# Designing a minibinder against an Asgard DUF2267 protein

The target is a DUF2267 domain-containing protein from the Asgard group.

Target sequence, which may be one domain of the protein: MTTKITSLDSSVHTTVEWMRDIQKELGWDDEERTYAATKAALHGIRDRLPVTEAVQFSAHLPMVLKGVYFQSYQPDETPKKIRNRDEFLNYIKDNFDQGPLDPETILMALLKVYKQRTKSTGELKDIEAILPEDLRGLFTKVIKD

Starting binder sequence: QSVDELKREIRRLIKQASEKWAKVAKLLFKQIDNNDELSDDERKLEFGFAIFLAREAIARSAQ

This is the structural model for those sequences.
Amino acid sequence: MTTKITSLDSSVHTTVEWMRDIQKELGWDDEERTYAATKAALHGIRDRLPVTEAVQFSAHLPMVLKGVYFQSYQPDETPKKIRNRDEFLNYIKDNFDQGPLDPETILMALLKVYKQRTKSTGELKDIEAILPEDLRGLFTKVIKD
Amino acid sequence: QSVDELKREIRRLIKQASEKWAKVAKLLFKQIDNNDELSDDERKLEFGFAIFLAREAIARSAQ
């Protein structure tokens, strides 16, 4: 996609690269489904985190994807009362509107691409540190991988 | 609209927002302002986005 605004074109291009990387991690043929699943996972992370960590996570997202991340954000209702791994994964699944989803699969794909593209685990370690034990392991897997 | 004008608008909107939304806006402002790798055009887009979010938040809070 090309506009007359170079910095917007760059953000669109980078967002497309992230989406392609995530799609490859998932092994999916459907770009629109990949986008919807990515959005659900991003909103799950955003809503489980306190404001400080949620905004920190967004810092490394390309601007277009940061826009998706903050769409419909209600920080006054965060962090959501999500106490364990299964509740978190169900929250992601419930935010997905294109049929069945394995929410752990999309979460892992998103976090792997995030780690690869940001070339840093600092933000992920900060998130890991504030999460309860049952939920923390999802992030630990990516940090160690 | 200059970067300085966009910064002033964000600061104004922070004063009108709820406590948590004000915190979100302050954190986004700091991220954009402290990112030395952004061009002026990129910085303007990022600040414009932050302003859009803050305005939407204030509008929703008024309802």
């Amino acid at each position: 996609m090309t506009t007359k605004i170079t910095s917007l074109d760059s953000s669109v291009h980078t967002t497309v690269e992230w989406m392609r990387d995530i799609q490859k991690e998932l092994g999916w043929d459907d770009e629109e489904r990949t986008y919807a699943a990515t959005k659900a996972a991003l909103h799950g992370i955003r809503d489980r985190l306190p404001v400080t960590e949620a905004v920190q996570f967004s810092a490394h997202l390309p601007m277009v994807l940061k826009g998706v991340y903050f769409q419909s954000y209600q920080p006054d209702e965060t962090p959501k009362k999500i106490r364990n791994r299964d509740e978190f994964l169900n929250y992601i699944k419930d935010n997905f509107d294109q049929g069945p989803l394995d929410p752990e699969t999309i979460l892992m794909a998103l976090l792997k691409v995030y780690k690869q593209r940001t070339k840093s685990t600092g933000e992920l370690k900060d998130i890991e540190a504030i999460l309860p034990e049952d939920l923390r392991g999802l992030f630990t897997k990516v940090i160690k991988d | 609209q200059s970067v300085d004008e966009l910064k002033r608008e964000i600061r104004r909107l922070i004063k009108q927002a709820s406590e948590k939304w004000a915190k979100v806006a302050k954190l986004l402002f700091k991220q954009i302002d402290n990112n030395d790798e952004l061009s002026d055009d990129e910085r303007k887009l990022e600040f414009g986005f932050a302003i859009f979010l803050a305005r939407e938040a204030i509008a929703r809070s008024a309802q």

Every structure and every effect on binding described here is computed, and none has been measured.

## Binder helix 2 and the surface around target V55

The first candidate, L27F, shows reduced predicted binding to the target. In the starting design, L27 on the binder's second helix lies across target V51, T52 and V55. Phenylalanine keeps T52 and V55 but loses V51. Both side chains are hydrophobic, so the likely problem is shape: a broad, rigid ring may sit awkwardly against these short, branched residues. The starting design remains the current lead.

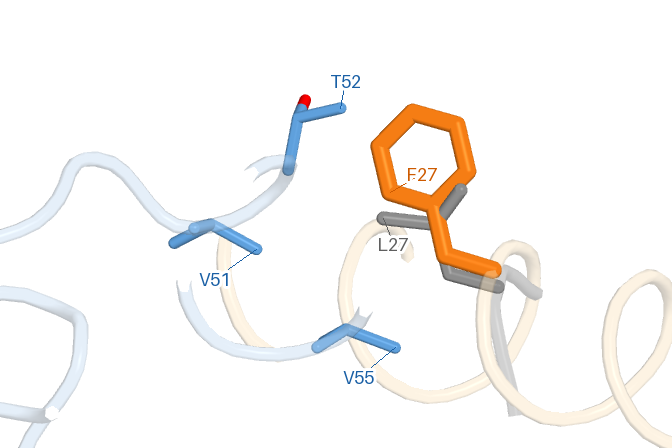
L27F beside target V51, T52 and V55, with the old side chain in gray, the new one in orange and the target's residues in blue. Each close-up shows one of several predicted models, with close polar atoms joined by dashes; the text counts only contacts that most of the models share.

When you put K20H, L28V, Q31I and D41A into the binder together, predicted affinity falls sharply. Histidine at 20 keeps target P75 and D76 but gives up the lysine's contact with V51 and its hydrogen bond to the T78 backbone. L28 rests on target V55 and F70, whereas the shorter valine only grazes V55. Isoleucine at 31 touches target V55, Q56 and A59 but cannot make the glutamine's hydrogen bond to the V55 backbone. Position 41, on helix 3, stays marginal, and binder V24 loses target V51. The blame cannot be pinned on any one mutation, and none is kept.

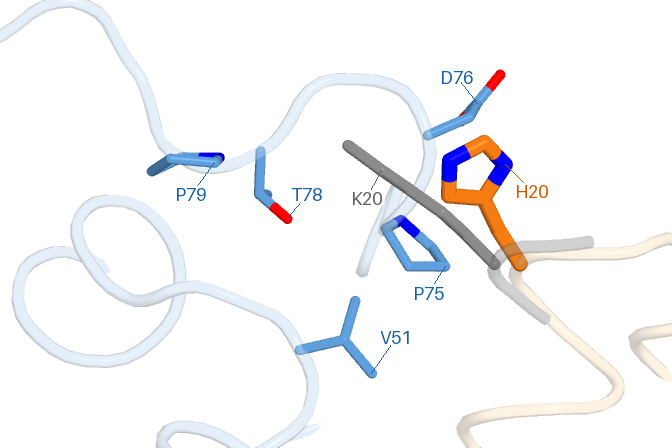
K20H with target V51, P75, D76, T78 and P79.

For Q31E alone, the computed verdict is detrimental. Glutamate has almost the same shape as glutamine and still lies against target A59, but the hydrogen bond to the V55 backbone disappears. An amide can donate a hydrogen to a backbone carbonyl and a carboxylate cannot, so I read this as a position that benefits from a donor. Q31 stays.

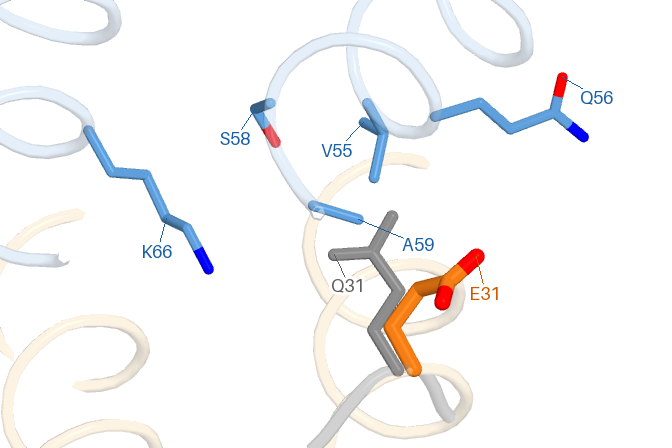
Q31E with target V55, Q56, S58, A59 and K66.

The candidate combining L27M, Q31N, E46D and R60S shows weaker predicted binding. Methionine at 27 holds target T52 and V55 but misses V51. Asparagine at 31 retains the amide but is a carbon shorter, and it only brushes target V55 and A59. On helix 3, aspartate at 46 still touches target M63 but loses the glutamate's salt bridge to K66, while serine at 60 drops a faint contact with Y73. Reach may matter as much as chemistry at 31 and 46, although this combination cannot prove it. The current lead is unchanged.

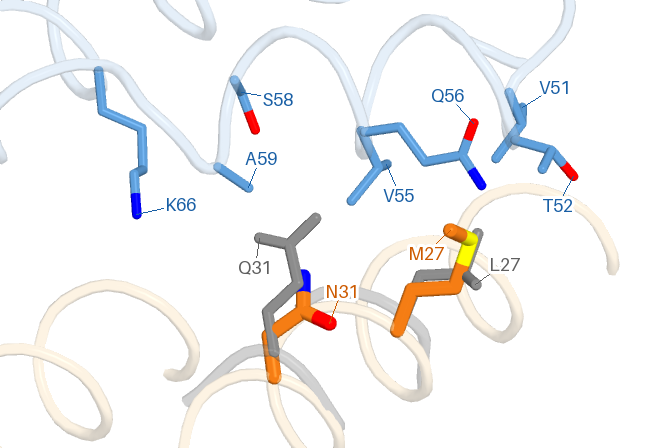
L27M and Q31N with target V51, T52, V55, Q56, S58, A59 and K66.

Put L27A into the binder and predicted affinity holds. Alanine touches only target V55, giving up both V51 and T52 at no evident cost. The lost V51 contact is therefore unlikely to explain the phenylalanine result by itself. Position 27 seems to contribute modestly, and to accept a small side chain more readily than a bulky one. With nothing gained, leucine stays.

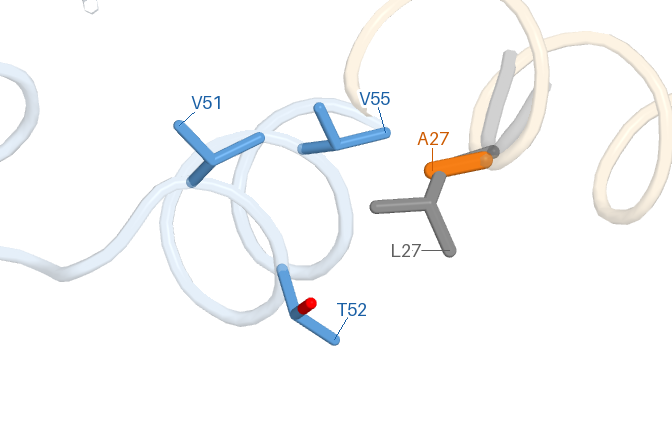
L27A with target V51, T52 and V55.

## Helix 3 and the flanks of the interface

A50I comes out as beneficial in the prediction, and this candidate becomes the current lead. Neither alanine nor isoleucine at this helix 3 position makes a consistent contact with the target, so the contacts do not explain the gain. The larger side chain might firm up the binder's own packing next to its interface residue F49, but that is conjecture.

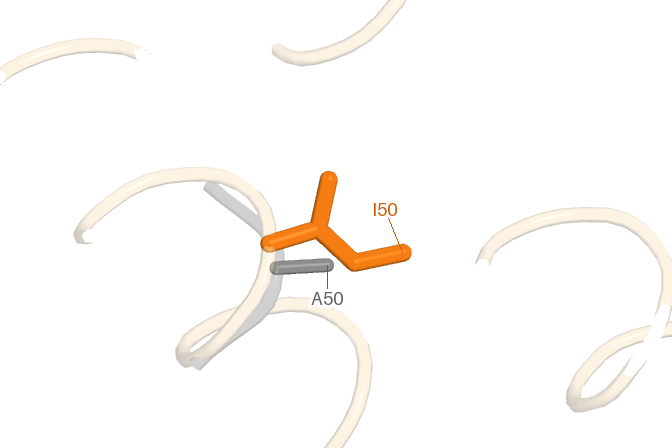
A50I, with no target residue close enough to be drawn.

The E46I variant, built on that lead, shows reduced predicted binding. Isoleucine preserves the contact with target M63 but cannot form the salt bridge to K66. The neighbors shift too: binder Q31 gains a hydrogen bond to K66 and E42 meets M63, while binder V24, L45 and F49 lose target V55, S7 and K66, respectively. The new contacts evidently do not compensate. As the aspartate also suggested, an acid long enough to reach the lysine seems to suit this spot, and E46 is retained.

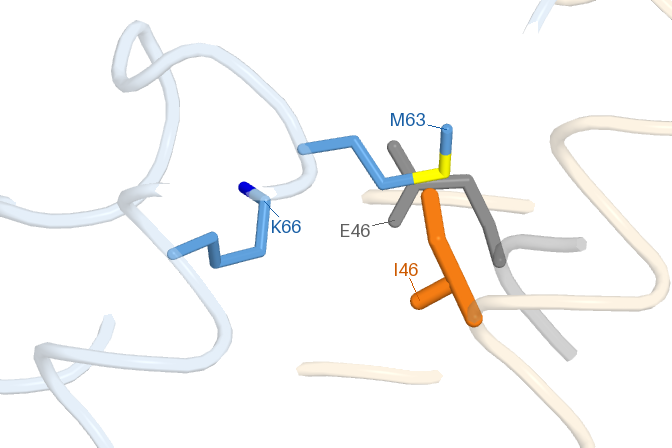
E46I with target M63 and K66.

With K23R, V24L, E46A and R60K introduced together, predicted affinity drops steeply. The candidate cannot be placed reliably on the target, so only the old contacts can be read. Binder K23 touches target V51, V24 nestles among V51, V55, Y73 and P75, E46 pairs with K66, and R60 skims the loop from S72 to Q74. Crowding at 24 and removal of the salt bridge are both plausible causes, and all four mutations are discarded.

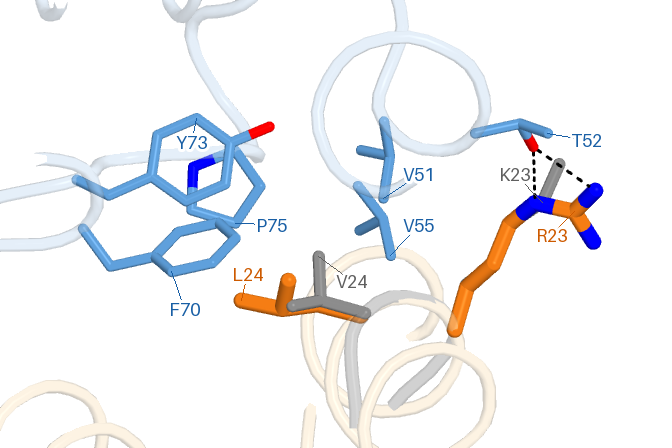
V24L and K23R with target V51, T52, V55, F70, Y73 and P75.

The computed verdict on K20G is favorable, and it joins A50I in the current lead. Near the start of helix 2, the lysine touches target V51, P75 and D76 and hydrogen-bonds to the T78 backbone. Glycine replaces all of that with a hydrogen bond from its own backbone to D76, while binder V24 trades target V51 for F70. Removing the side chain may let this end of the helix settle more snugly against the target loop, which the histidine tried earlier would not allow.

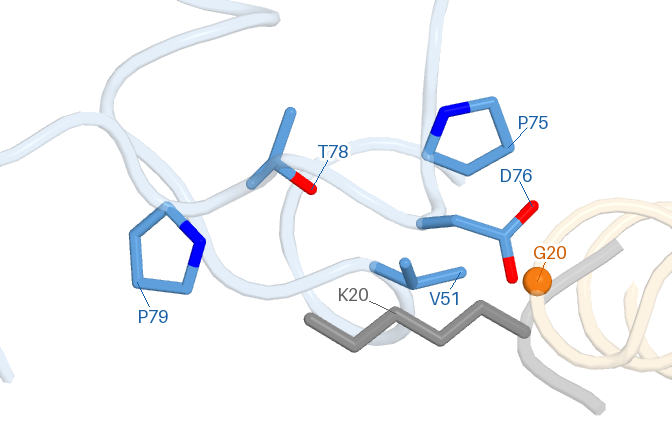
K20G with target V51, P75, D76, T78 and P79.

The F49Y candidate shows weaker predicted binding. In the current lead, F49 extends from helix 3 across target M63, K66, G67 and F70, with the glycine leaving room for a flat ring. Tyrosine keeps only M63, and binder V24 also loses F70. The added hydroxyl probably has too little space, or no polar partner, and displaces the ring. Phenylalanine stays.

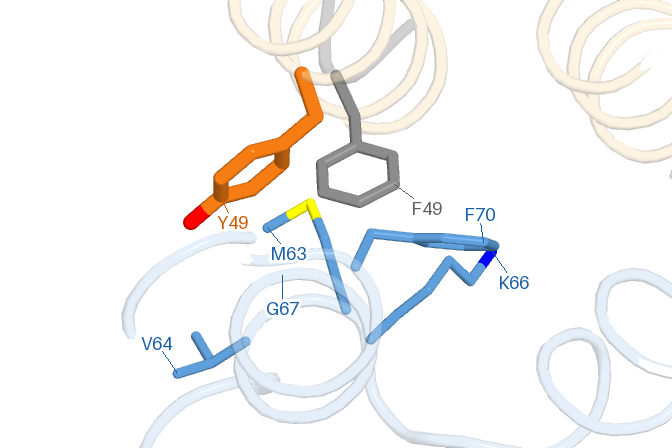
F49Y with target M63, V64, K66, G67 and F70.

## The rim by target D76 and the hydrophobic center

When you put E19K into the binder, predicted affinity is essentially unchanged. You might expect a reward for reversing the charge near target D76, but both glutamate and lysine only skim that residue. The side chain is probably too exposed for its charge to matter much, and the mutation is not kept.

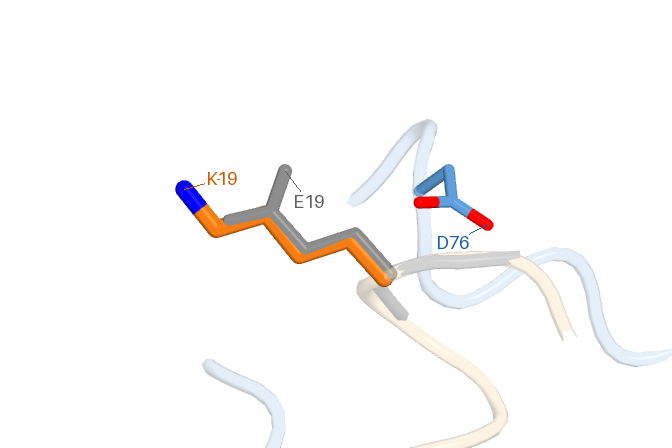
E19K beside target D76.

E19M is likewise computed to be inconsequential. Methionine makes the same glancing contact with target D76. Acidic, basic and hydrophobic residues all fare alike here, which suggests that this side chain does little at the interface. The current lead stands.

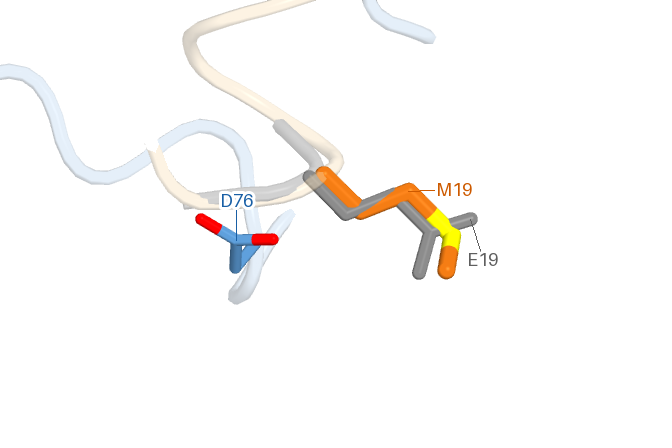
E19M beside target D76.

The candidate carrying L27N, L28I, Q31N and L45I shows greatly reduced predicted binding. Asparagine at 27 keeps target T52 and V55, and isoleucine at 28 keeps V55 and F70. Asparagine at 31 hydrogen-bonds to target Q56 in place of the V55 backbone. On helix 3, L45 spans target S7, L8 and M63, but isoleucine reaches only M63. Binder V24 also slips from target F70 back to V51, and F49 loses M63. Several modest changes of shape seem to add up to a poorly seated binder, and none is carried forward.

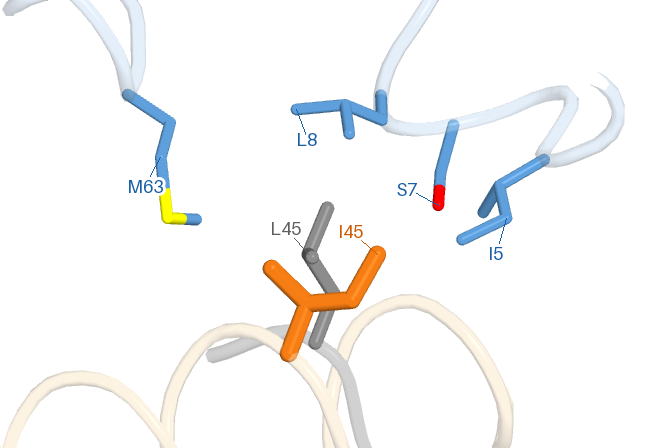
L45I with target I5, S7, L8 and M63.

Introduce R60M and predicted affinity holds steady. The arginine, near the end of helix 3, only brushes target Y73, and methionine makes no lasting contact at all. That peripheral touch appears dispensable, but with no gain the arginine remains.

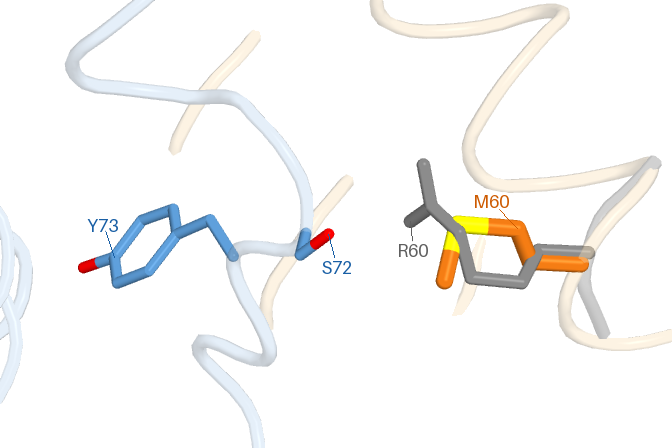
R60M with target S72 and Y73.

For L28F, the computed verdict is strongly detrimental. The ring keeps the leucine's contacts with target V55 and F70 and even adds K66. However, binder V24 loses target F70 and Y73, and binder Q31 loses its hydrogen bond to the V55 backbone. I suspect the ring acts as a wedge, lifting helix 2 enough to spoil contacts on either side. L28 stays.

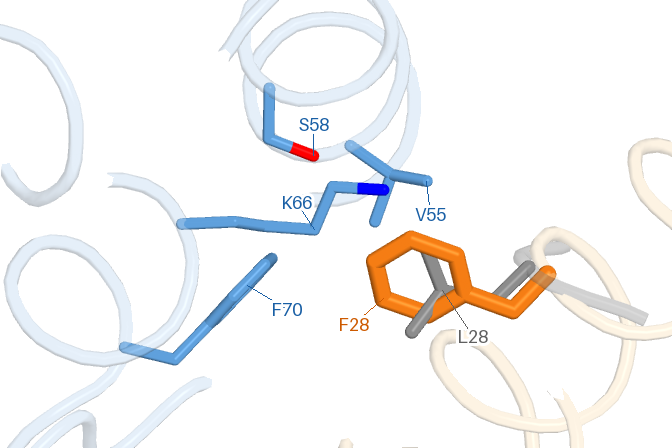
L28F with target V55, S58, K66 and F70.

The variant with E19D, V24E, E42R and F49W shows far weaker predicted binding, with no trustworthy binding arrangement to inspect. In the current lead, E19 and E42 merely graze target D76 and S7. By contrast, V24 sits among target V55, F70, Y73 and P75, and F49 covers M63, K66, G67 and F70. A charge in the first site and a larger ring in the second are the natural suspects, though neither is tested alone. The set is dropped.

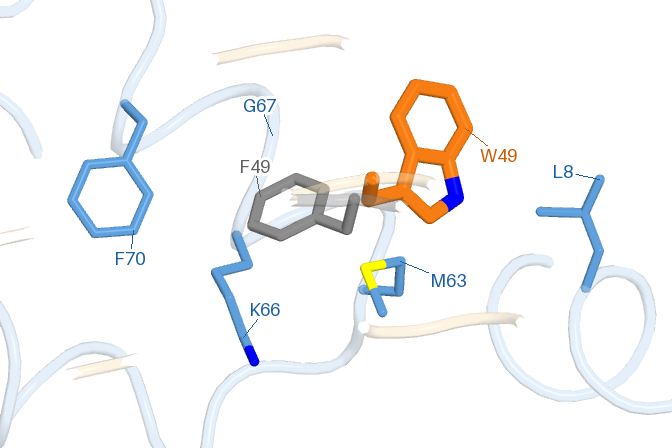
F49W, laid onto the earlier design's pose, with target L8, M63, K66, G67 and F70.

## The binder's periphery and the patch around target M63

When you put S2T, E19P, D33E and S61A into the binder, predicted affinity rises, and all four pass into the current lead. Positions 2, 33 and 61 have no regular contact with the target before or after, and proline at 19 just skims target D76, as glutamate does. The contacts therefore offer no explanation. Proline is often comfortable at the start of a helix and alanine favors helices more than serine does, so the binder may be better preorganized, but no single mutation can take the credit.

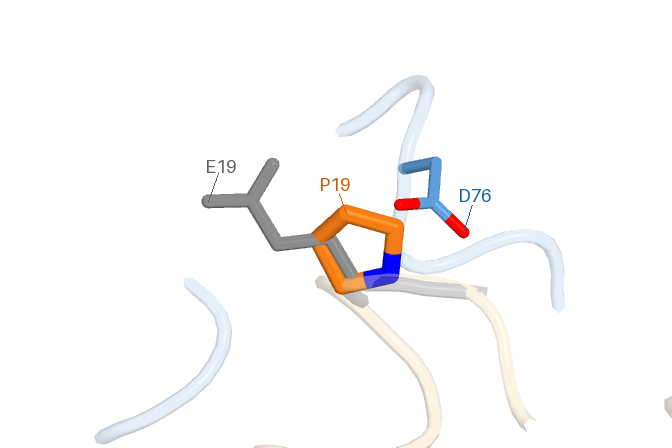
E19P beside target D76.

The combination of P19L, L45F, E46I and R60I is predicted to be severely detrimental and yields no dependable model of the complex. Binder P19 and R60 have only light contacts to lose, with target D76 and S72. L45, however, fits against target S7, L8 and M63, and E46 supplies the salt bridge to K66. E46I is already unfavorable alone, and a ring next door may compound the damage. The current lead is retained.

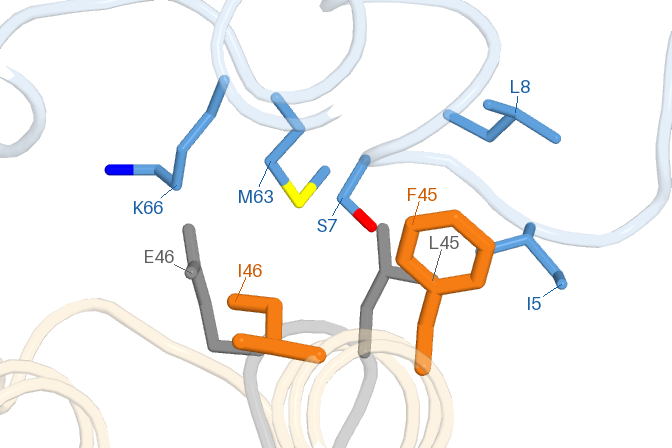
L45F and E46I with target I5, S7, L8, M63 and K66.

## What the target wants from a binder

The best design carries S2T, E19P, K20G, D33E, A50I and S61A. Its predicted binding is far better than that of the starting design, and its interface is modelled with confidence.

Final binder sequence: QTVDELKREIRRLIKQASPGWAKVAKLLFKQIENNDELSDDERKLEFGFIIFLAREAIARAAQ

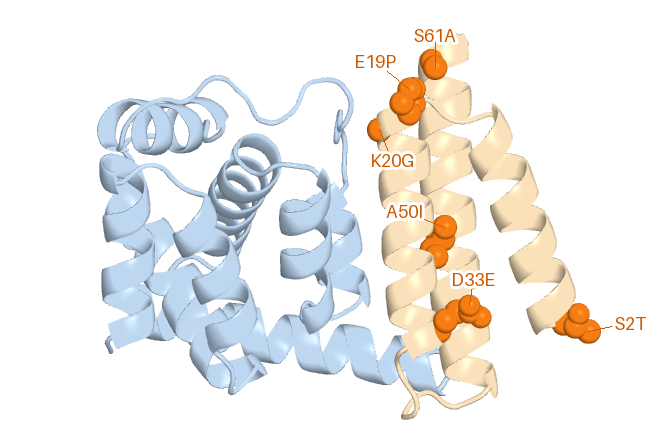
The final complex, with the target in pale blue, the binder in pale orange and the side chains that differ from the start as orange spheres.

The predictions favor a closely fitted hydrophobic center around target V55, M63 and F70. On binder helix 2, that means a small nonpolar V24 and a leucine at 28, flanked by W21 against target Y73 and P75, and by K23 and L27 near V51. On helix 3, L45 meets target S7, L8 and M63, the plain aromatic ring of F49 lies over G67, and L53 touches F70. W21 and L53 are never varied, so their importance is inferred from their contacts alone.

Around that center, the predictions favor polar groups with the right reach: glutamine at 31 for the target's V55 backbone, and glutamate at 46 for K66. Target D76 takes hydrogen bonds from binder S18 and from the backbone at 20, where glycine does better than lysine. Away from direct contact, isoleucine at 50 also helps, while positions 19 and 60 tolerate substitution.

The changes to avoid, by these predictions, are aromatic bulk at 27 or 28, a hydroxyl on the ring at 49, an acid at 31 and loss of the acid at 46. Enlarging or charging 24 and reshaping 45 also look risky, though that evidence comes only from combined mutations.